# Mutational analysis of a minibinder against a DUF3795 domain-containing protein

The target was a DUF3795 domain-containing protein.

Target sequence: MNNYEGVIYYHTFFIYAYVYDIINKRRYIMKMPEVSDEIMFAPCGMNCTICYRHCFSKRPCEGCLKGDRDKPKHCRVCKIKDCVREQGYKYCYECGDFPCKLIKNLERSYKKYKVSLIENSLTVREKGIGVFILEQREKYKCSECKGIISIHDRVCSECNKDYNEIL

Starting binder sequence: GEEDYEELKAMVRDKIENVEDYETEELLMALVIYSTMNVMLYKEFPEDEEIAKQVDRLILELFAKVKAKVKREEQ

In silico complex, binder last:
């Protein structure tokens, strides 16, 4: 073993340490907001605070009630968002047909994330949006830091702790 | 062999010469990849130590340029 092997390993280690540090500093970190924001509760029953587009995007999504900026295409063309607006409601649970076929279809797609959008809506209708938001904060706050547990990734938006088996 | 090192060297030079054309994240990953490749080639072909040294120096040059780019972006 010659001394140059040690030199090349040292350079490589130093590069790894630098890259790791910069990536962590430039990673888009999202902390749980100090103030609950009602706008983050979507017409369909989704809590947009725990959505991957809020937790991990360079330009965090601000919820379905705040326009289409910084949303993925499927959210920008969402029929549920458009329907509730056309009917003059703020939330789908205000509609006499709730839960309709569109809501039931979306509910099925959220089954893999272990979230019920229908149950969320019923909770808001029964207990009020303020109570719902506070309960959601407690359920999805990281146990290790001030981050948010994203339901899509099931990891913390700040420290990346894995919550797949806990949630 | 020597051919593998020359290919790696060419890739590093491309990034050095065109650092502003690459996204910073891509450059950071390139540093990790190229330094890892040079270590792997050195282990497999220790007889080519002088070429490994040349590649190592180029990787450190790229490293300096990437650090400068990161610093400019922080301003």
């Amino acid at each position: 073993m010659n001394n140059y092997e040690g030199v090349i390993y040292y350079h490589t280690f130093f590069i790894y340490a630098y890259v790791y540090d910069i990536i962590n500093k430039r990673r888009y970190i999202m902390k749980m907001p100090e103030v609950s924001d009602e706008i983050m509760f979507a017409p369909c029953g989704m809590n947009c605070t725990i959505c991957y587009r809020h937790c991990f995007s360079k330009r965090p999504c601000e919820g379905c009630l705040k326009g289409d900026r910084d949303k993925p295409k499927h959210c920008r063309v969402c029929k549920i968002k458009d329907c509730v607006r056309e009917q003059g409601y703020k939330y789908c649970y205000e509609c006499g047909d709730f839960p309709c076929k569109l809501i039931k279809n979306l509910e099925r797609s959220y089954k893999k994330y272990k979230v019920s959008l229908i149950e969320n809506s019923l909770t808001v209708r029964e207990k009020g949006i303020g109570v719902f938001i506070l309960e959601q904060r407690e359920k999805y706050k990281c146990s290790e830091c001030k981050g948010i547990i994203s339901i899509h990734d099931r990891v913390c938006s700040e420290c990346n702790k894995d919550y797949n088996e806990i949630l | 062999g020597e051919e593998d090192y020359e290919e790696l060297k060419a890739m590093v030079r491309d990034k050095i010469e065109n650092v502003e054309d690459y996204e910073t994240e891509e450059l950071l990953m390139a540093l990790v990849i190229y330094s890892t490749m040079n270590v792997m080639l050195y282990k497999e072909f220790p007889e080519d130590e002088e070429i490994a040294k040349q590649v190592d120096r180029l990787i450190l040059e790229l490293f300096a340029k990437v650090k400068a780019k990161v610093k400019r972006e922080e301003q």

All structures and changes in binding were predicted computationally, and none was measured.

## Round 1: L28S and E49H

The outcome of L28S with E49H was a predicted loss of binding, so the starting sequence remained the working design. Binder L28, on helix 2, had rested against target Y18, V19 and I22, and binder E49 against target Y4. The variant could not be placed reliably on the target. Serine was probably too small and polar for that hydrophobic patch, although E49H may have contributed.

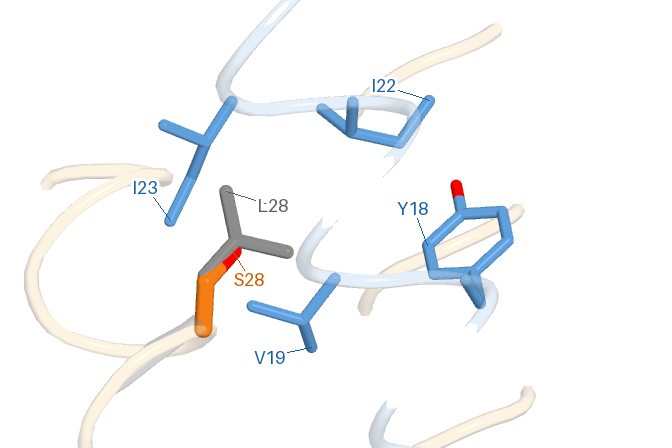
L28S overlaid on the earlier pose, with the old side chain in gray, the new one in orange and target Y18, V19, I22 and I23 in blue. These views use one predicted model apiece and draw its polar contacts as dashes; the discussion ignores those that don't recur across predictions.

## Round 2: A52N and E73L

For the binder carrying A52N and E73L, predicted association was on par with the working design, and neither mutation was kept. Where alanine had only grazed target Y4, N52 packed against it and hydrogen-bonded to it. L73 gave up a salt bridge to target R26, and the pose shifted, separating binder L31 and V70 from target V19 and I22. The gains and losses may have cancelled.

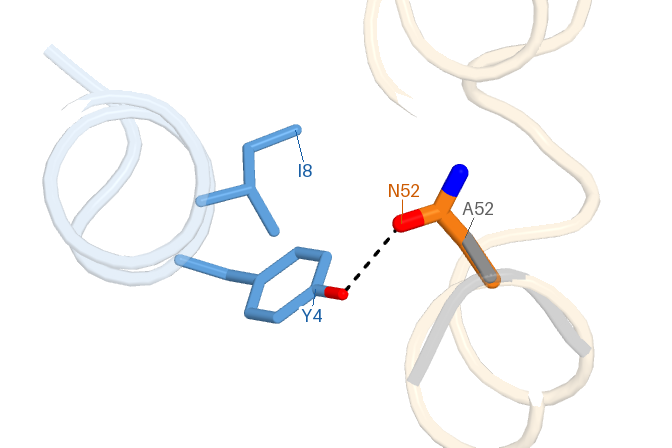
A52N beside target Y4 and I8, with the old binder overlaid on the new pose.

## Round 3: L8D and E47Q

Here L8D and E47Q were examined. Predicted binding was greatly enhanced, and both entered the working design. L8, on helix 1, had made no lasting contact, whereas D8 formed a salt bridge with target R108. Binder D21 and Y22 also engaged target K73, the aspartate through a salt bridge. Loop position 47 had no stable partner before or after, so charge pairing by helix 1 was the likelier explanation, though neither mutation was tested alone.

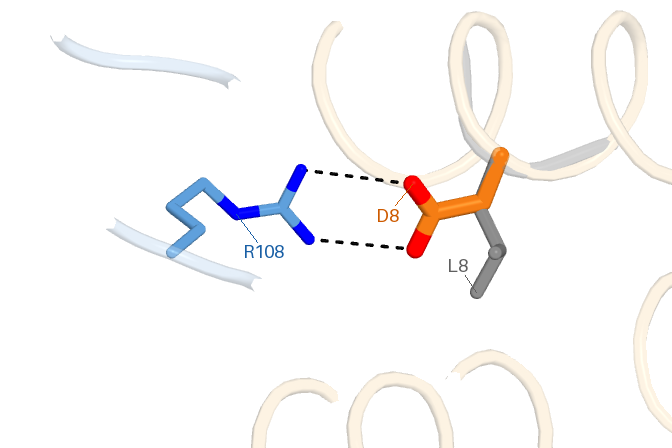
L8D beside target R108, with the old binder overlaid on the new pose.

## Round 4: K9M and M40E

With K9M and M40E installed, the design was predicted to be a superior binder, and both were carried forward. Binder position 9 remained without a stable contact, and E40 only brushed target K111. Elsewhere, binder E25 gained packing against target I23, while binder E26 lost packing against target H74. The added negative charge may have suited this basic region of the target, but the contacts did not clearly explain the gain.

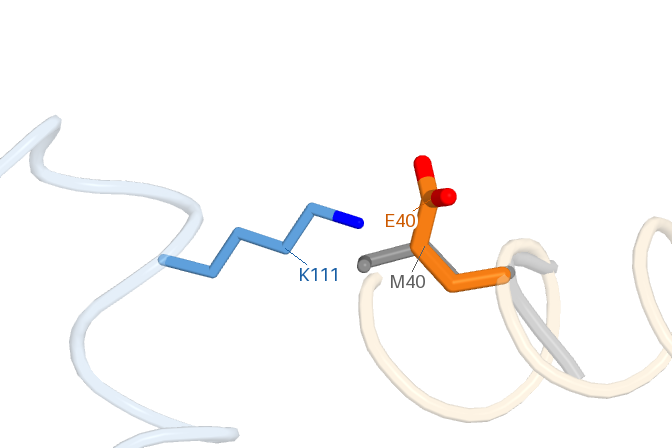
M40E beside target K111.

## Round 5: V32I and M37K

What V32I and M37K did was reduce predicted binding, and both were discarded. I32 retained the valine's contacts with target Y16, V19, Y20 and K112, and K37 lay against target R108 and S109 as methionine had. However, the salt bridges to target K101 and R108 passed from binder E7 and D8 to E3 and D4. A positive charge beside target R108 may have disturbed the original pairing.

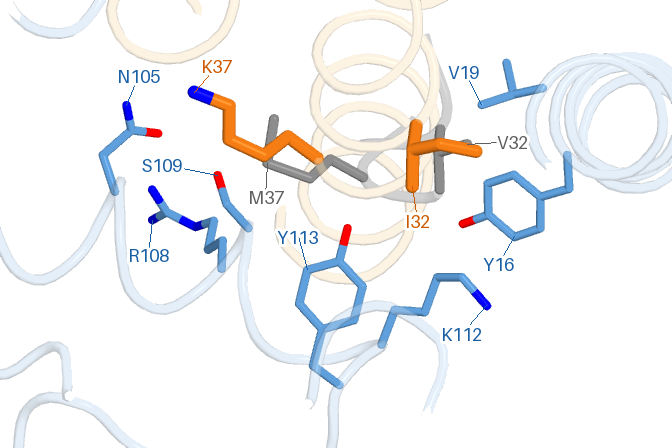
V32I and M37K among target Y16, V19, N105, R108, S109, K112 and Y113.

## Round 6: D21Q and E26L

In the model, the D21Q and E26L variant seemed to bind far less strongly than the working design, and it was set aside. Q21 lost the salt bridge to target K73. Binder E26 had hydrogen-bonded to the backbone of target K73 and H74 and to the histidine side chain, whereas L26 merely leaned on target R53. The salt bridges of binder E7 and D8 also disappeared. Removing these carboxylates probably released a polar anchor.

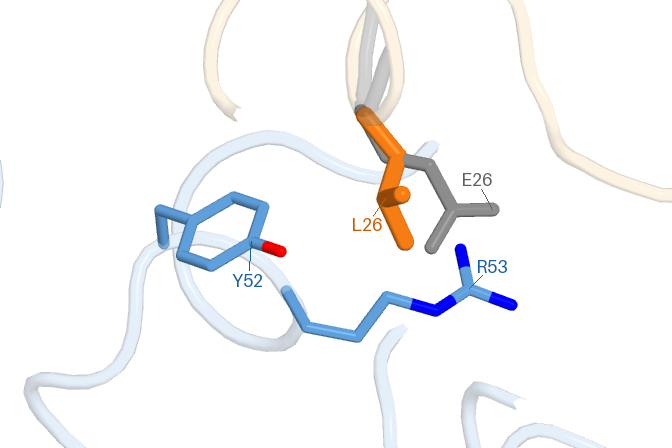
E26L beside target Y52 and R53, with the old binder overlaid on the new pose.

## Round 7: D21E and V70L

The outcome of D21E with V70L was no real change in predicted binding, and the working design stood. E21 preserved the salt bridge to target K73, suggesting that charge mattered more than length there. L70 reached target Y18 as well as I22, but other contacts lapsed, including the salt bridge between binder E73 and target R26.

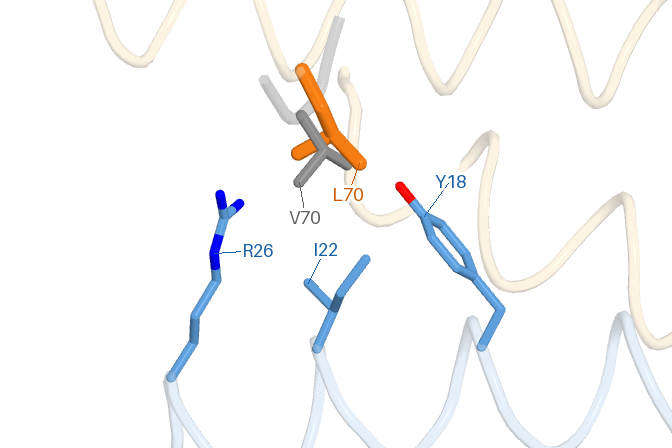
V70L beside target Y18, I22 and R26.

## Round 8: Y22F, I33K, M37K and N38L

For the binder carrying Y22F, I33K, M37K and N38L, predicted association was strongly disfavored relative to the working design, and none was retained. F22 lost the tyrosine's packing against target K73 and H74. Binder I33 and M37 had together covered target R108, S109 and Y113, but neither lysine held a contact, perhaps because nearby basic residues repelled them. L38 still touched target I8, while the salt bridges of binder E7 and D8 broke. No single mutation could be blamed.

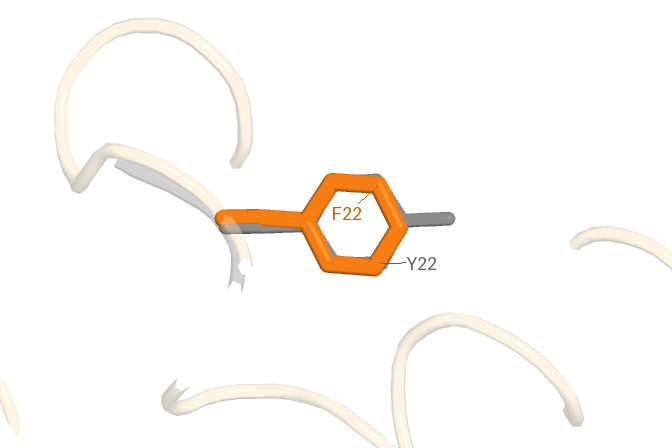
Y22F, with the old binder overlaid on the new pose and no target residue near enough to draw.

## Round 9: L28F, M29V, Y42N and A52S

This round examined L28F, M29V, Y42N and A52S. Predicted binding was sharply diminished, and the set was dropped. Binder L28 had occupied the patch around target V19 and I22, M29 had contacted target I23, Y52 and H152, and Y42 and A52 had engaged the region around target Y4. No dependable pose emerged, so disruption at both ends of that target helix remained only a plausible cause.

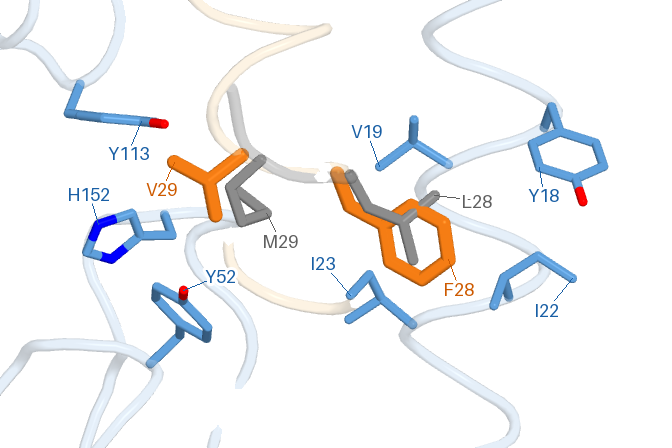
L28F and M29V overlaid on the earlier pose, with target Y18, V19, I22, I23, Y52, Y113 and H152.

## Round 10: E23D, M29R, I33L and F63W

With E23D, M29R, I33L and F63W installed, the variant was computed to be a superior binder and became the working design. R29 kept the methionine's packing against target I23 and Y52 and added a salt bridge to target D153, despite lying near the like charge of target R27. Arginine's long stem and charged tip plausibly suited this mixed site, although its effect was not isolated.

L33 stayed against target S109 while exchanging Y113 for K112. D23 maintained the salt bridge to target R53, and W63 covered target F14, I15 and Y18 as phenylalanine had. Binder E26 regained packing against target H74, while binder T36 lost its hydrogen bond to target Y16.

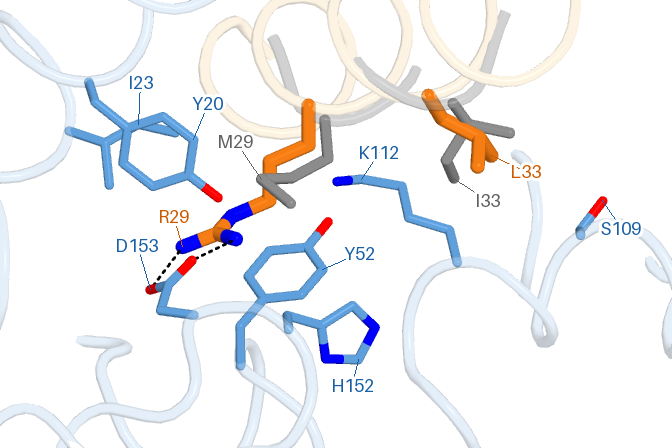
M29R and I33L among target Y20, I23, Y52, S109, K112, H152 and D153.

## Round 11: D23E and E49T

In essence, D23E and E49T left predicted binding as it was, and they were not adopted. Either acid at binder position 23 paired with target R53, and T49 lay against target Y4 as glutamate had. Both sites appeared to tolerate a change in side-chain length.

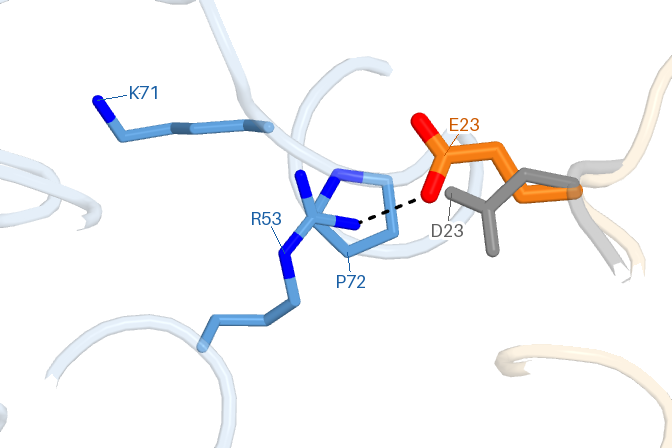
D23E beside target R53, K71 and P72.

## Round 12: L31Y, M37A, K43N and K67N

The variant with L31Y, M37A, K43N and K67N appeared, as modelled, to bind much less strongly than the working design, which was retained. Y31 contacted target I15 in place of V19. The shorter A37, N43 and N67 gave up packing against target S109, Y9 and Y18, respectively, and binder D56 lost its hydrogen bond to target H11. New hydrogen bonds to target Y16 apparently could not offset these scattered losses.

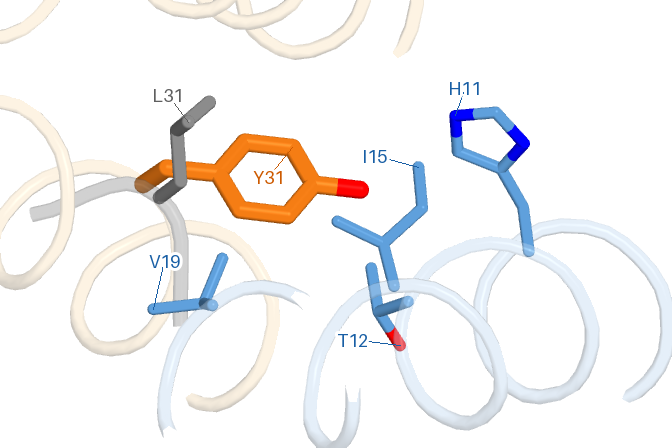
L31Y beside target H11, T12, I15 and V19.

## Round 13: E26D and L41K

The outcome of E26D with L41K was a large predicted loss of binding, and neither was kept. D26 hydrogen-bonded to target Y52 and H74 and paired with target R53, but no longer held the backbone of target K73 and H74. K41 put a positive charge near target R108, which leucine had only skimmed. The shorter reach of aspartate, charge repulsion or both could have been responsible.

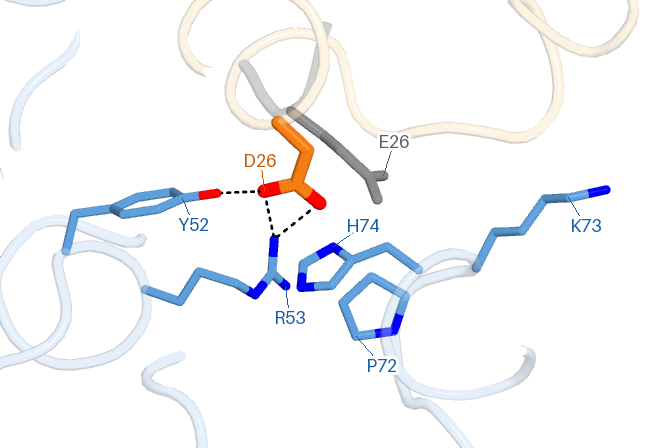
E26D among target Y52, R53, P72, K73 and H74.

## Round 14: L28G and V39L

For the binder carrying L28G and V39L, computed association was disfavored relative to the working design, and the pair was rejected. L39 retained the valine's contacts with target I8 and Y9. G28 scarcely reached target V19, where leucine had covered Y18, V19, I22 and I23, and binder L31 and V70 also left that patch. The missing leucine side chain was the more probable cause.

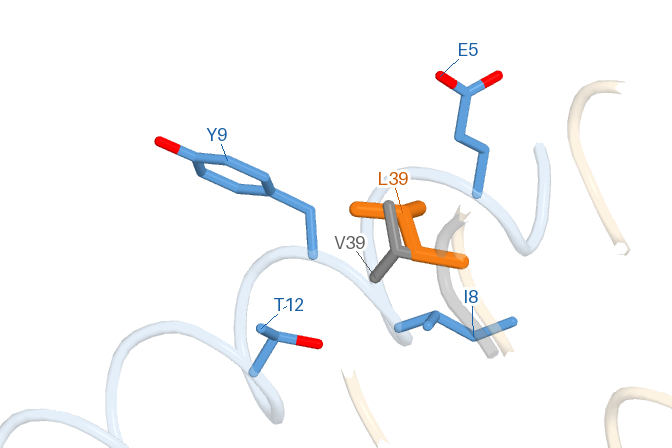
V39L beside target E5, I8, Y9 and T12.

## Round 15: E25Y, L31V, D56N and V70D

Here E25Y, L31V, D56N and V70D were examined. Modelled binding was greatly diminished, and the working design was unchanged. Y25 left target Y52 for R27, Y28 and F56, and V31 moved from target V19 to I15. N56 kept a hydrogen bond to target H11 but lost its packing, while D70 traded target I22 for a salt bridge to R26. The pose shifted and binder D21 parted from target K73, suggesting that the new contacts came at the expense of the overall fit.

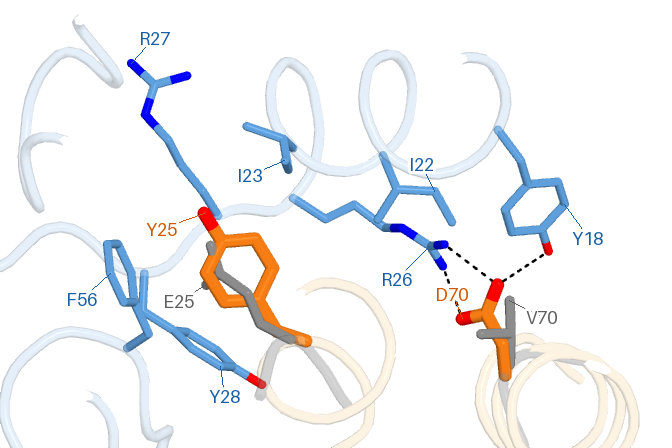
E25Y and V70D among target Y18, I22, I23, R26, R27, Y28 and F56, with the old binder overlaid on the new pose.

## Round 16: E7A and L31I

With E7A and L31I installed, the design was expected to be an inferior binder and was not carried forward. A7 could not form the glutamate's salt bridge to target K101. Because I31 kept target V19 and added I15, the lost charge pair was the simpler explanation, though a cost from the β-branched isoleucine was not excluded.

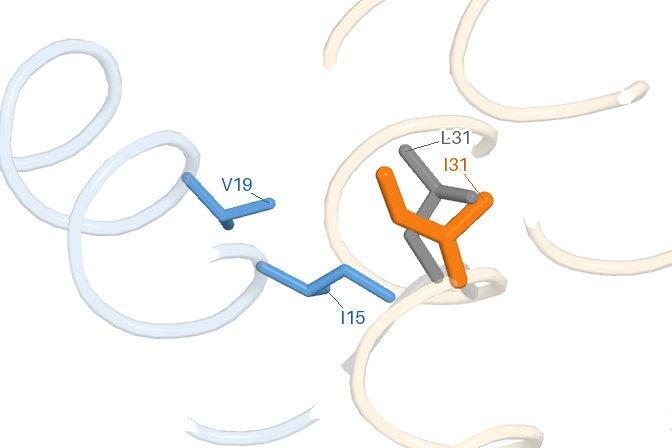
L31I beside target I15 and V19.

## Round 17: L28G and L31W

What L28G and L31W did was severely reduce predicted binding, and both were discarded. Both leucines had met target V19, but neither replacement maintained a contact, and the binder adopted a different pose. A bulky tryptophan apparently could not make up for the side chain removed one helical turn away.

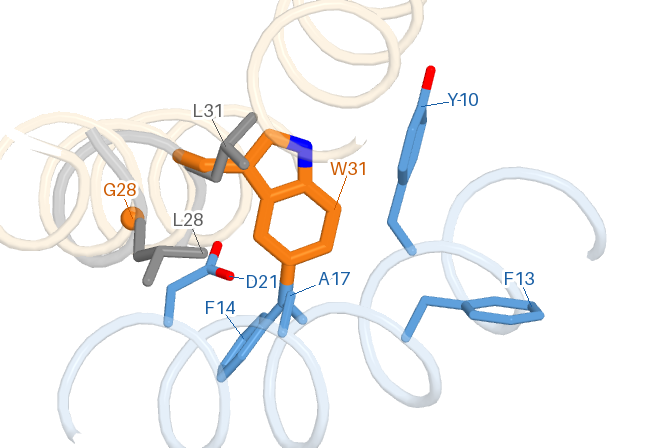
L28G and L31W with target Y10, F13, F14, A17 and D21, the old binder being overlaid on the new pose.

## Final design

The best design was the one formed in round 10, carrying L8D, K9M, E23D, M29R, I33L, M40E, E47Q and F63W. It was predicted to bind far better than the starting sequence, and its interface was modelled with confidence.

Final binder sequence: GEEDYEEDMAMVRDKIENVEDYDTEELLRALVLYSTMNVELYKEFPQDEEIAKQVDRLILELWAKVKAKVKREEQ

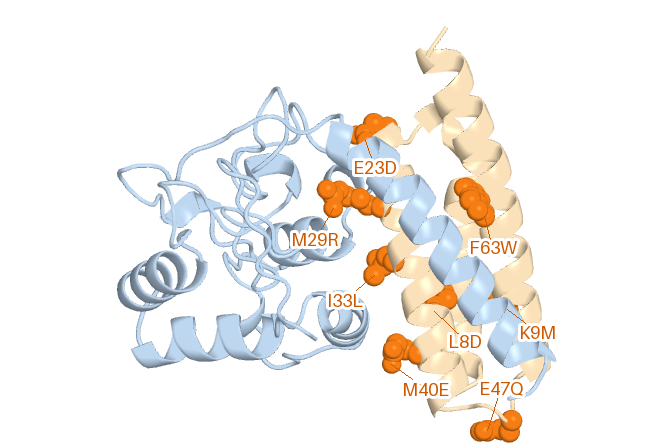
The final complex, with the target in pale blue, the binder in pale orange and side chains that differ from the start as orange spheres.

## What the predictions favored

The predictions favored a largely hydrophobic face against the target helix running from Y4 to I23, supplied by binder L28, L31, V32, V39, Y42, L60, W63 and V70. Leucine appeared best suited to binder positions 28 and 31. Every replacement there, smaller or larger, occurred in a poorer variant, although always alongside other mutations.

Beside this face, the predictions favored acidic binder residues opposite basic target residues: E7 with K101, D8 with R108, position 21 with K73 and position 23 with R53. Either acid served at 21 and 23, whereas only glutamate at 26 reached the backbone of target K73 and H74. Arginine at binder position 29 combined packing with a salt bridge to target D153, and nonpolar side chains at 33 and 37 covered target S109.

The predictions argued against lysine at binder positions 33, 37 and 41, near target R108 and K112, against removing the paired acids at 7, 21 and 26, and against extra contacts gained at the cost of the established pose.